A nanobody against the pyocin activator protein PrtN, one replacement at a time

The target is the pyocin activator protein PrtN, a phage-related protein from Neisseriales. The binder is a nanobody, numbered sequentially along the chain.

Target sequence: MSRTAFLLMAQYEKPLIPLESAAADFLGISARLAKERAAAGTLPFPTMRLADSQKAPRLVHVDDLAKWIDETREDARKQWERSQV

Starting nanobody sequence: QVQLQESGGGLVQAGGSLRLSCAASGRTDLTNITGWFRQAPGKEREFVATIYWLNGITYYTDSVKGRFTISRDNAKNTVYLQMNSLKPDDTAVYYCAAAIKYDRRAISASLYDYWGQGTQVTVSS

Structure prediction before any mutation:
């Protein structure tokens, strides 16, 4: 578990975050668009349902969310470094 | 579902500048990445630059770093490629492309779902 995943779990108090929460907190898109993108597989992290039911919530594991956050942080740092020379 | 239209190509002398535009329409809210590719005669289509929709992060192929800048105007739903210090080796058909899948690097043409018609850039010596 990465440091980011640990801090995410401390923030959300669970290892699986509802997609709607992750979309609001990190993507700035509506729940409707987030669900559409999840169904199409076009979010920057995988999602899952724990039950074979359309009523089951879509969830994001903290490890997958953290991986995307850490990669984005690295890429943003590189872009920022280019603008500082 | 997404339509892309390039403009701004033409003939320019070495050392000159051009600005390419890629206007997008349709379900542009579903795309993650917009990129520019180019293809010179007899060569494979090659990656030039990308911009990521969610956060504006950009990537460039090494041969254009410092000379080309990709940017986006969200209000116009348009992506630009500002090309400075042009060289004859930059002569190619430039294609705008959009991907609905997420990919961190986005340098492979096979990732891209939608393509424009291309615009010719010719750099004379």

The structures and the binding outcomes described here are all computed, not measured, so experiments could tell a different story.

The first step is I to L at position 100, in CDR3 of the nanobody. In the starting design, I100 rests against T42 of the target. The replacement is predicted to stabilize the complex, and it becomes the new template. Yet L100 makes only slight contact with T42, less than isoleucine did, so the contacts don't explain the gain.

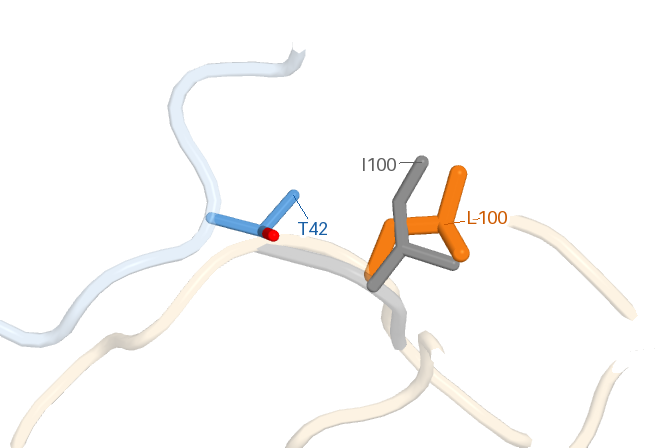
I to L at position 100, beside T42 of the target, with the old side chain in gray, the new one in orange and the target in blue. Throughout, dashed lines are the polar contacts of just the one model drawn; a bond that most other predictions lack is treated as absent in the text.

Next comes D to H at position 103, also in CDR3. D103 has no lasting contact with the target. Computed binding goes up, and H103 is carried forward. The histidine doesn't touch the target either, but in CDR1, L30 now lies against R37 of the target and its backbone hydrogen-bonds to T42. One possible reason is the loss of a negative charge from a loop that works near the acidic target residues E71 and D75.

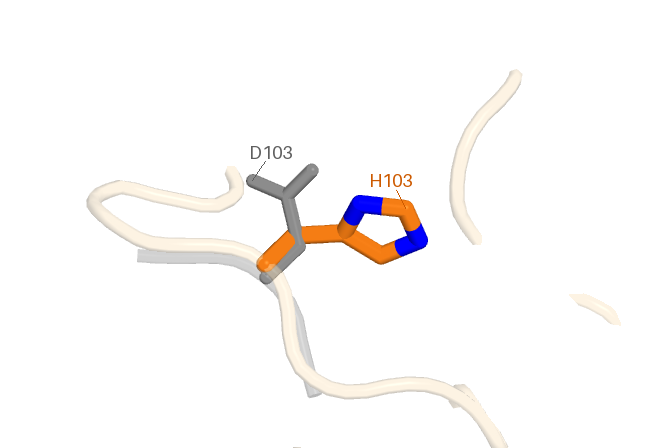
D to H at position 103, with no target residue close enough to be drawn.

The third step makes three replacements: L to F at position 54 in CDR2, and R to Y at position 105 and A to P at position 109 in CDR3. In the template, L54 sits against P44 of the target, R105 forms a salt bridge with D75 but lies near the like-charged K78, and A109 touches nothing on the target. Together the three are predicted to stabilize the complex, and all are kept. F54 now reaches L27, I29, R37 and P44, while Y105 hydrogen-bonds to both D75 and K78. P109 still makes no contact. The larger, aromatic side chain at 54 may well contribute, but this step can't divide the credit.

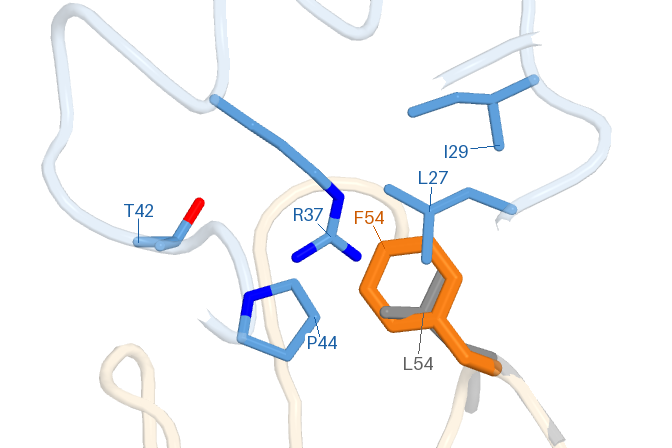
L to F at position 54, with target residues L27, I29, R37, T42 and P44.

Now N to Y at position 32 in CDR1 is paired with R to Y at position 104 in CDR3. The side chain of N32 hydrogen-bonds to the backbone of T42. R104 lies along E71 and forms a salt bridge with D75, though K78 is close by. The pair is predicted to destabilize the complex strongly, so the template stays. The model no longer settles on a reliable placement, which leaves no new contacts to read. Tyrosine can't replace arginine's positive charge, a likely part of the problem, but the two changes aren't separated here.

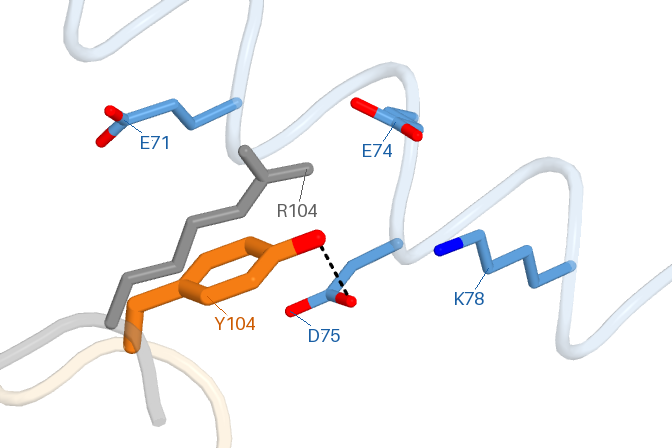
R to Y at position 104, with target residues E71, E74, D75 and K78.

The next replacement is Y to W at position 105, where the tyrosine hydrogen-bonds to D75 and K78 of the target. Computed binding hardly moves, and the template keeps its tyrosine. W105 only grazes D75, and R104 no longer sits close to K78. Perhaps relief from that like-charge pairing makes up for the lost hydrogen bonds.

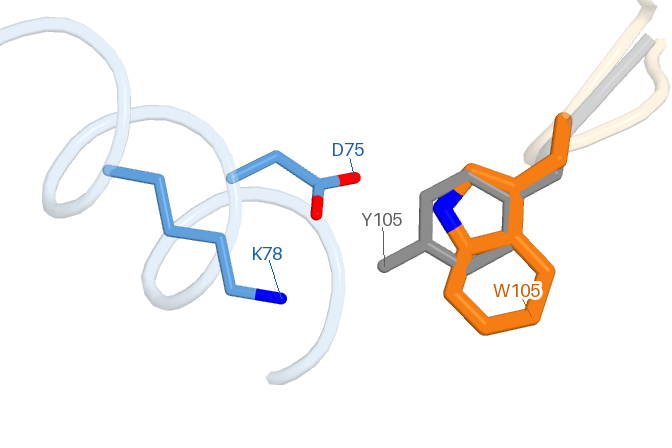
Y to W at position 105, with target residues D75 and K78.

N to A at position 32 tests the asparagine on its own, the one whose side chain hydrogen-bonds to the backbone of T42. The change is predicted to destabilize the complex, and N32 stays. A32 has only faint contact with R37 and T42. Nearby, the backbone of L30 picks up a hydrogen bond to R37, and W53 settles against R37, but these don't compensate. Alanine's side chain can't hydrogen-bond, which fits the loss.

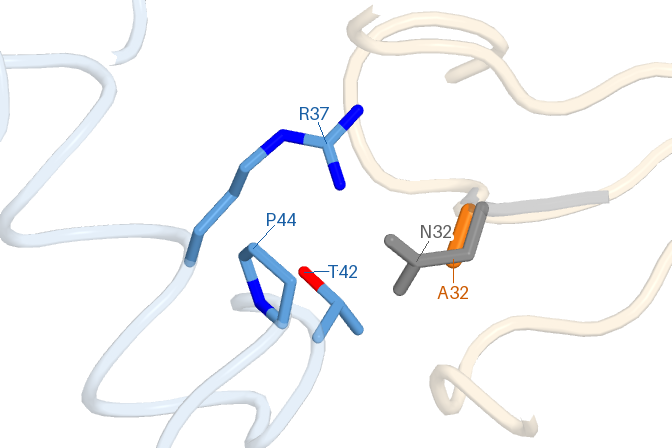
N to A at position 32, with target residues R37, T42 and P44.

Two replacements follow together: I to A at position 33 in CDR1 and Y to D at position 52 in CDR2. Neither old residue has steady contact with the target. The pair is predicted to stabilize the complex and joins the template. The new residues don't touch the target either. Elsewhere, Y105 now lies against D75 and R104 moves clear of K78, while Y60 loses its contact with R82. These small shifts don't clearly explain the gain, and nothing shows which replacement matters.

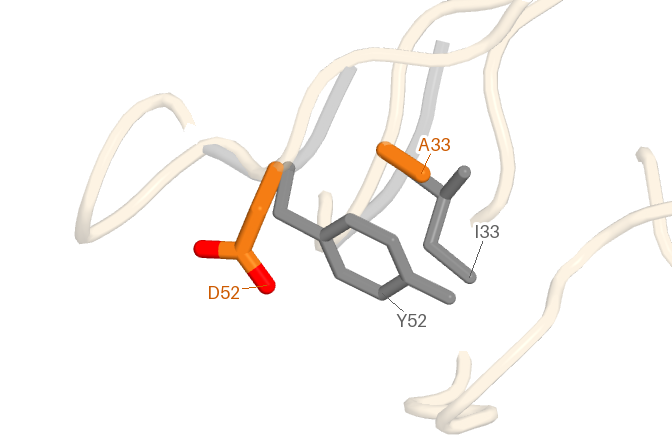
I to A at position 33 and Y to D at position 52, with no target residue close enough to be drawn.

F to L at position 54 puts the original residue back into the improved template, where F54 covers L27, I29, R37 and P44. Computed binding goes down, and phenylalanine stays. L54 touches L27 and W68 but gives up I29, R37 and P44, and the nanobody's D29 ends up near E36, a like charge. The smaller, non-aromatic side chain probably fills this site less well.

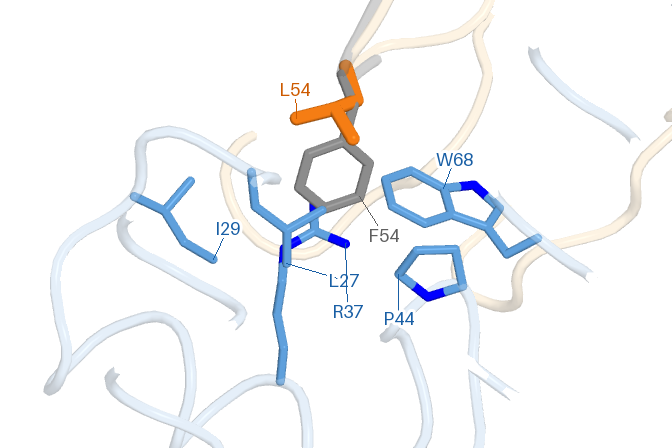
F to L at position 54, with target residues L27, I29, R37, P44 and W68.

Next, N to V at position 32 is combined with R to T at position 104. N32 still hydrogen-bonds to the backbone of T42, and R104 now forms salt bridges with both E71 and D75. The pair is predicted to destabilize the complex by a wide margin, and the template is unchanged. Again the model finds no dependable placement. Valine's side chain can't hydrogen-bond and threonine carries no charge, so either loss could be to blame, or both.

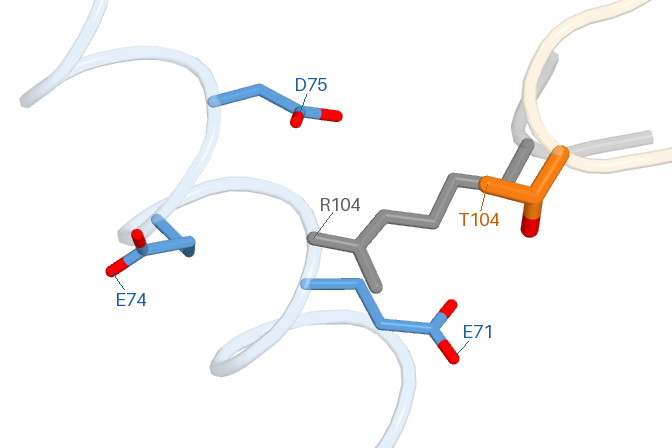
R to T at position 104, with target residues E71, E74 and D75.

Position 54 returns with F to V, set against the same four contacts: L27, I29, R37 and P44. The predicted loss is large, and F54 remains. V54 only brushes L27 and W68, and the whole nanobody shifts on the target. L30 loses E36 and its backbone bond to T42, and W53 loses I29. Valine is probably too small to fill the space.

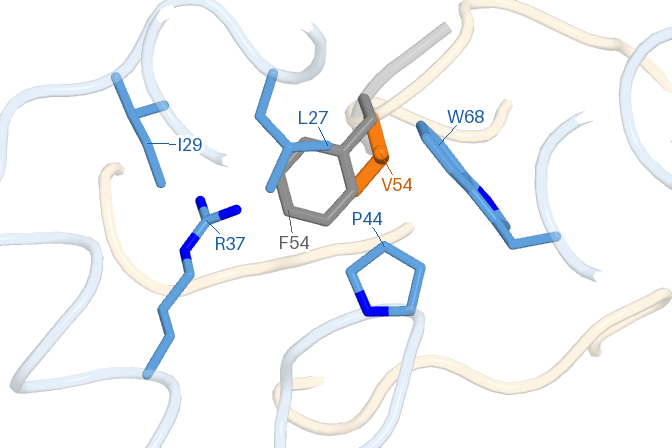
F to V at position 54, with target residues L27, I29, R37, P44 and W68.

In T to I at position 31, the threonine of CDR1 contributes a hydrogen bond from its backbone to R37. The replacement is predicted to destabilize the complex strongly, and T31 stays. I31 has little contact with R37, and the neighboring L30 loses E36, R37 and T42, though N32 gains a hydrogen bond to R37. Isoleucine has a backbone too, so the side chain's effect is likely indirect, perhaps through its greasier bulk disturbing the loop.

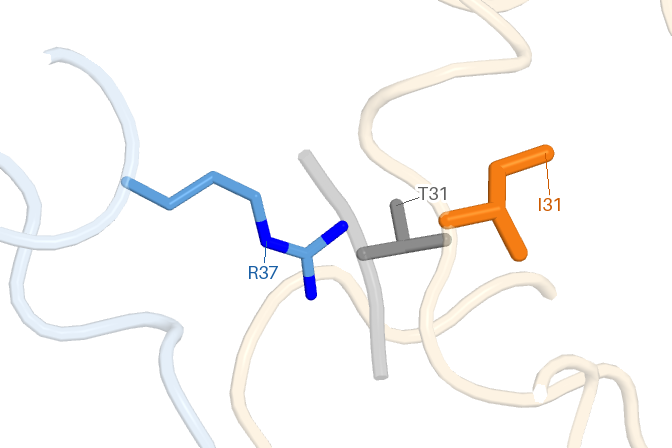
T to I at position 31, with target residue R37.

The next step joins L to Y at position 30 with Y to P at position 102. L30 lies against E36 and R37, with a backbone hydrogen bond to T42, and Y102 in CDR3 covers P44 and W68. Computed binding goes down sharply, and neither change is kept. Y30 actually gains contacts, reaching L33, E36 and A40 and hydrogen-bonding to E36, while P102 keeps P44 but loses W68. The missing aromatic ring at 102 may be what hurts, though the pair can't prove it.

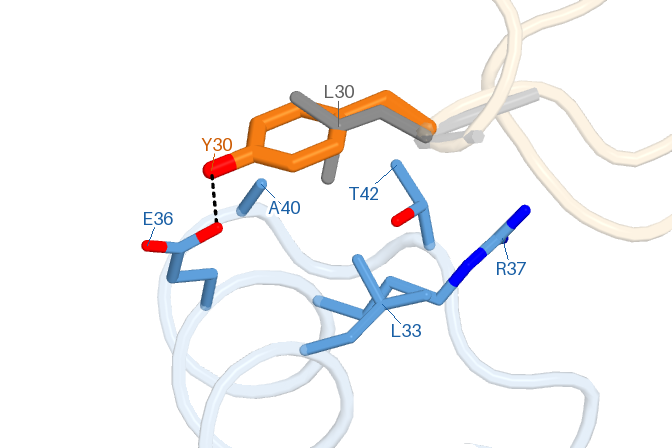
L to Y at position 30, with target residues L33, E36, R37, A40 and T42.

I to S at position 57, in CDR2, changes a residue that sits against D75 and A76. It is predicted to destabilize the complex, and I57 stays. S57 makes only light contact with Q79, and its neighbor T58 loses its hydrogen bonds to Q79 along with its backbone bond to R82. Serine is smaller and more polar, so it likely gives up the greasy contact that isoleucine provides.

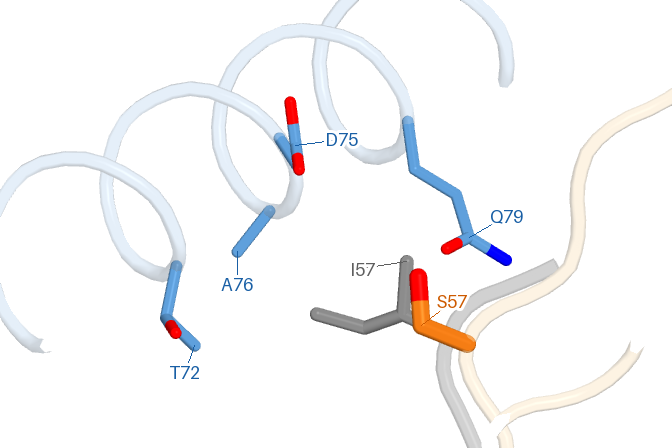
I to S at position 57, with target residues T72, D75, A76 and Q79.

Three replacements come next: L to F at position 30, T to H at position 58 and Y to V at position 102. L30 touches E36 and R37 and bonds to T42 through its backbone, T58 hydrogen-bonds to Q79 and R82 through both backbone and side chain, and Y102 covers P44 and W68. The set is predicted to destabilize the complex severely, and the template holds. F30 spreads over L33, E36, R37 and A40 but loses the T42 bond, H58 loses R82, and V102 loses W68. With several contacts gone at once, no single cause stands out.

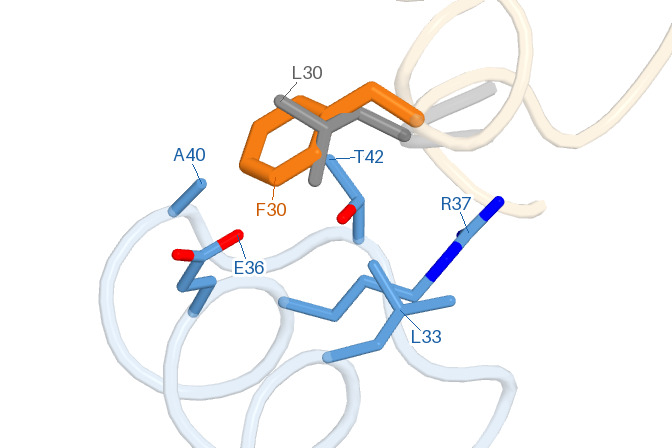
L to F at position 30, with target residues L33, E36, R37, A40 and T42.

Y to F at position 102 alters the aromatic residue against P44 and W68 by itself. Computed binding stays about level, and the template keeps tyrosine. F102 touches the same two residues. The ring seems to do the work here, with the hydroxyl adding little.

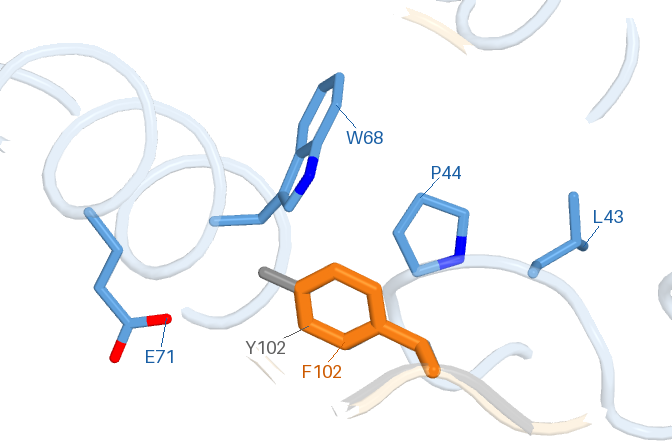
Y to F at position 102, with target residues L43, P44, W68 and E71.

Another set combines L to I at position 30, F to Y at position 54 and Y to H at position 102. The old residues cover E36 and R37, then L27, I29, R37 and P44, then P44 and W68. The result is a large predicted loss, and none is adopted. I30 has only slight contact with R37. Y54 gains a hydrogen bond to R37 but loses I29, and H102 loses W68. The nanobody also shifts, costing T58 its bonds to R82 and R104 its salt bridge with E71. The polar hydroxyl at 54 may suit this greasy site poorly, but the set doesn't isolate it.

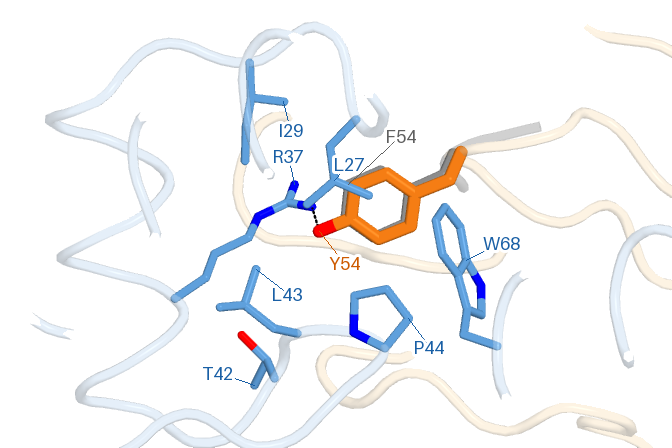
F to Y at position 54, with target residues L27, I29, R37, T42, L43, P44 and W68.

The step after that brings L to A at position 30, L to F at position 100 and Y to E at position 102. L30 and Y102 hold the contacts already described, while L100 has only a light touch on T42. Together they are predicted to destabilize the complex strongly, so the template stands. The model gives no trustworthy placement and hence no contacts to compare. Alanine covers less surface and glutamate has no ring, either of which could matter.

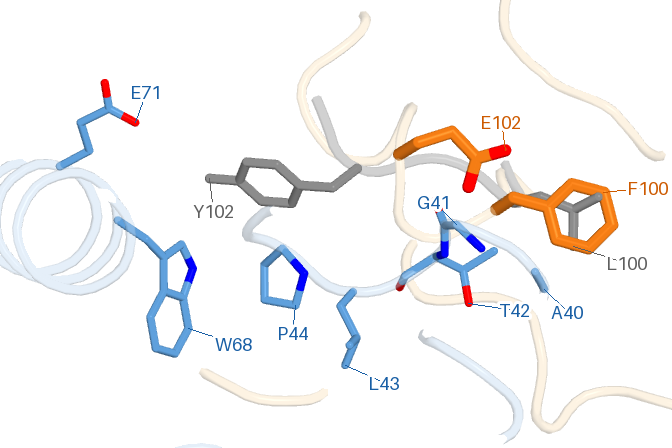
Y to E at position 102 and L to F at position 100, laid onto the earlier design's pose, with target residues A40, G41, T42, L43, P44, W68 and E71.

That was the last step. The best design is the template reached with A33 and D52, and it is predicted to bind far better than the start. It carries seven replacements: A33, D52, F54, L100, H103, Y105 and P109.

Final nanobody sequence: QVQLQESGGGLVQAGGSLRLSCAASGRTDLTNATGWFRQAPGKEREFVATIDWFNGITYYTDSVKGRFTISRDNAKNTVYLQMNSLKPDDTAVYYCAAALKYHRYAISPSLYDYWGQGTQVTVSS

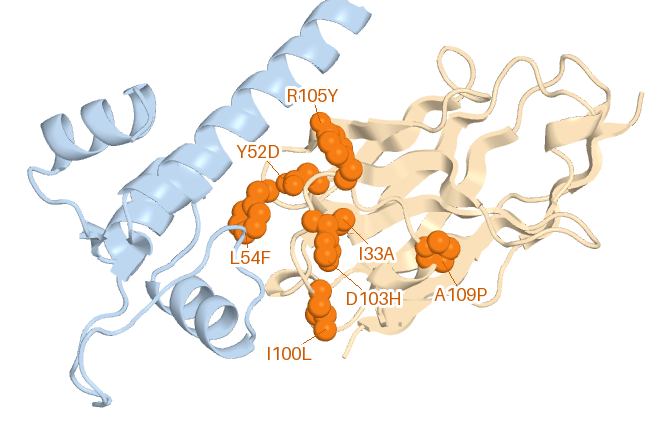
The whole final complex, with the target in pale blue, the nanobody in pale orange and the side chains that differ from the start as orange spheres.

What does this target want from a binder? The predictions favor a large aromatic side chain at position 54, over L27, I29, R37 and P44. Phenylalanine beats leucine and valine there in single tests, while tyrosine fails only in company. At 102 they favor a flat ring against P44 and W68, and tyrosine and phenylalanine do equally well. Proline, valine, histidine and glutamate all appear in losing sets, never alone.

Position 32 needs a side chain that can hydrogen-bond to the backbone of T42, as asparagine does. Position 57 favors a greasy residue beside D75 and A76, and 31 favors threonine over isoleucine. Arginine at 104 suits the acidic pair E71 and D75, although its uncharged substitutes were tried only alongside changes at 32. Leucine at 30 and threonine at 58 also look worth keeping, with the same caution about combined changes. Position 105 is more forgiving, accepting tyrosine or tryptophan.

The things to avoid are shrinking the side chain at 54 or 57 and removing the hydrogen-bonding group at 32. More contacts at one position are no guarantee either, as tyrosine at 30 shows. Finally, some predicted gains, at 100 and at the pair 33 and 52, come without a clear explanation in the contacts, and they are best treated as observations rather than rules.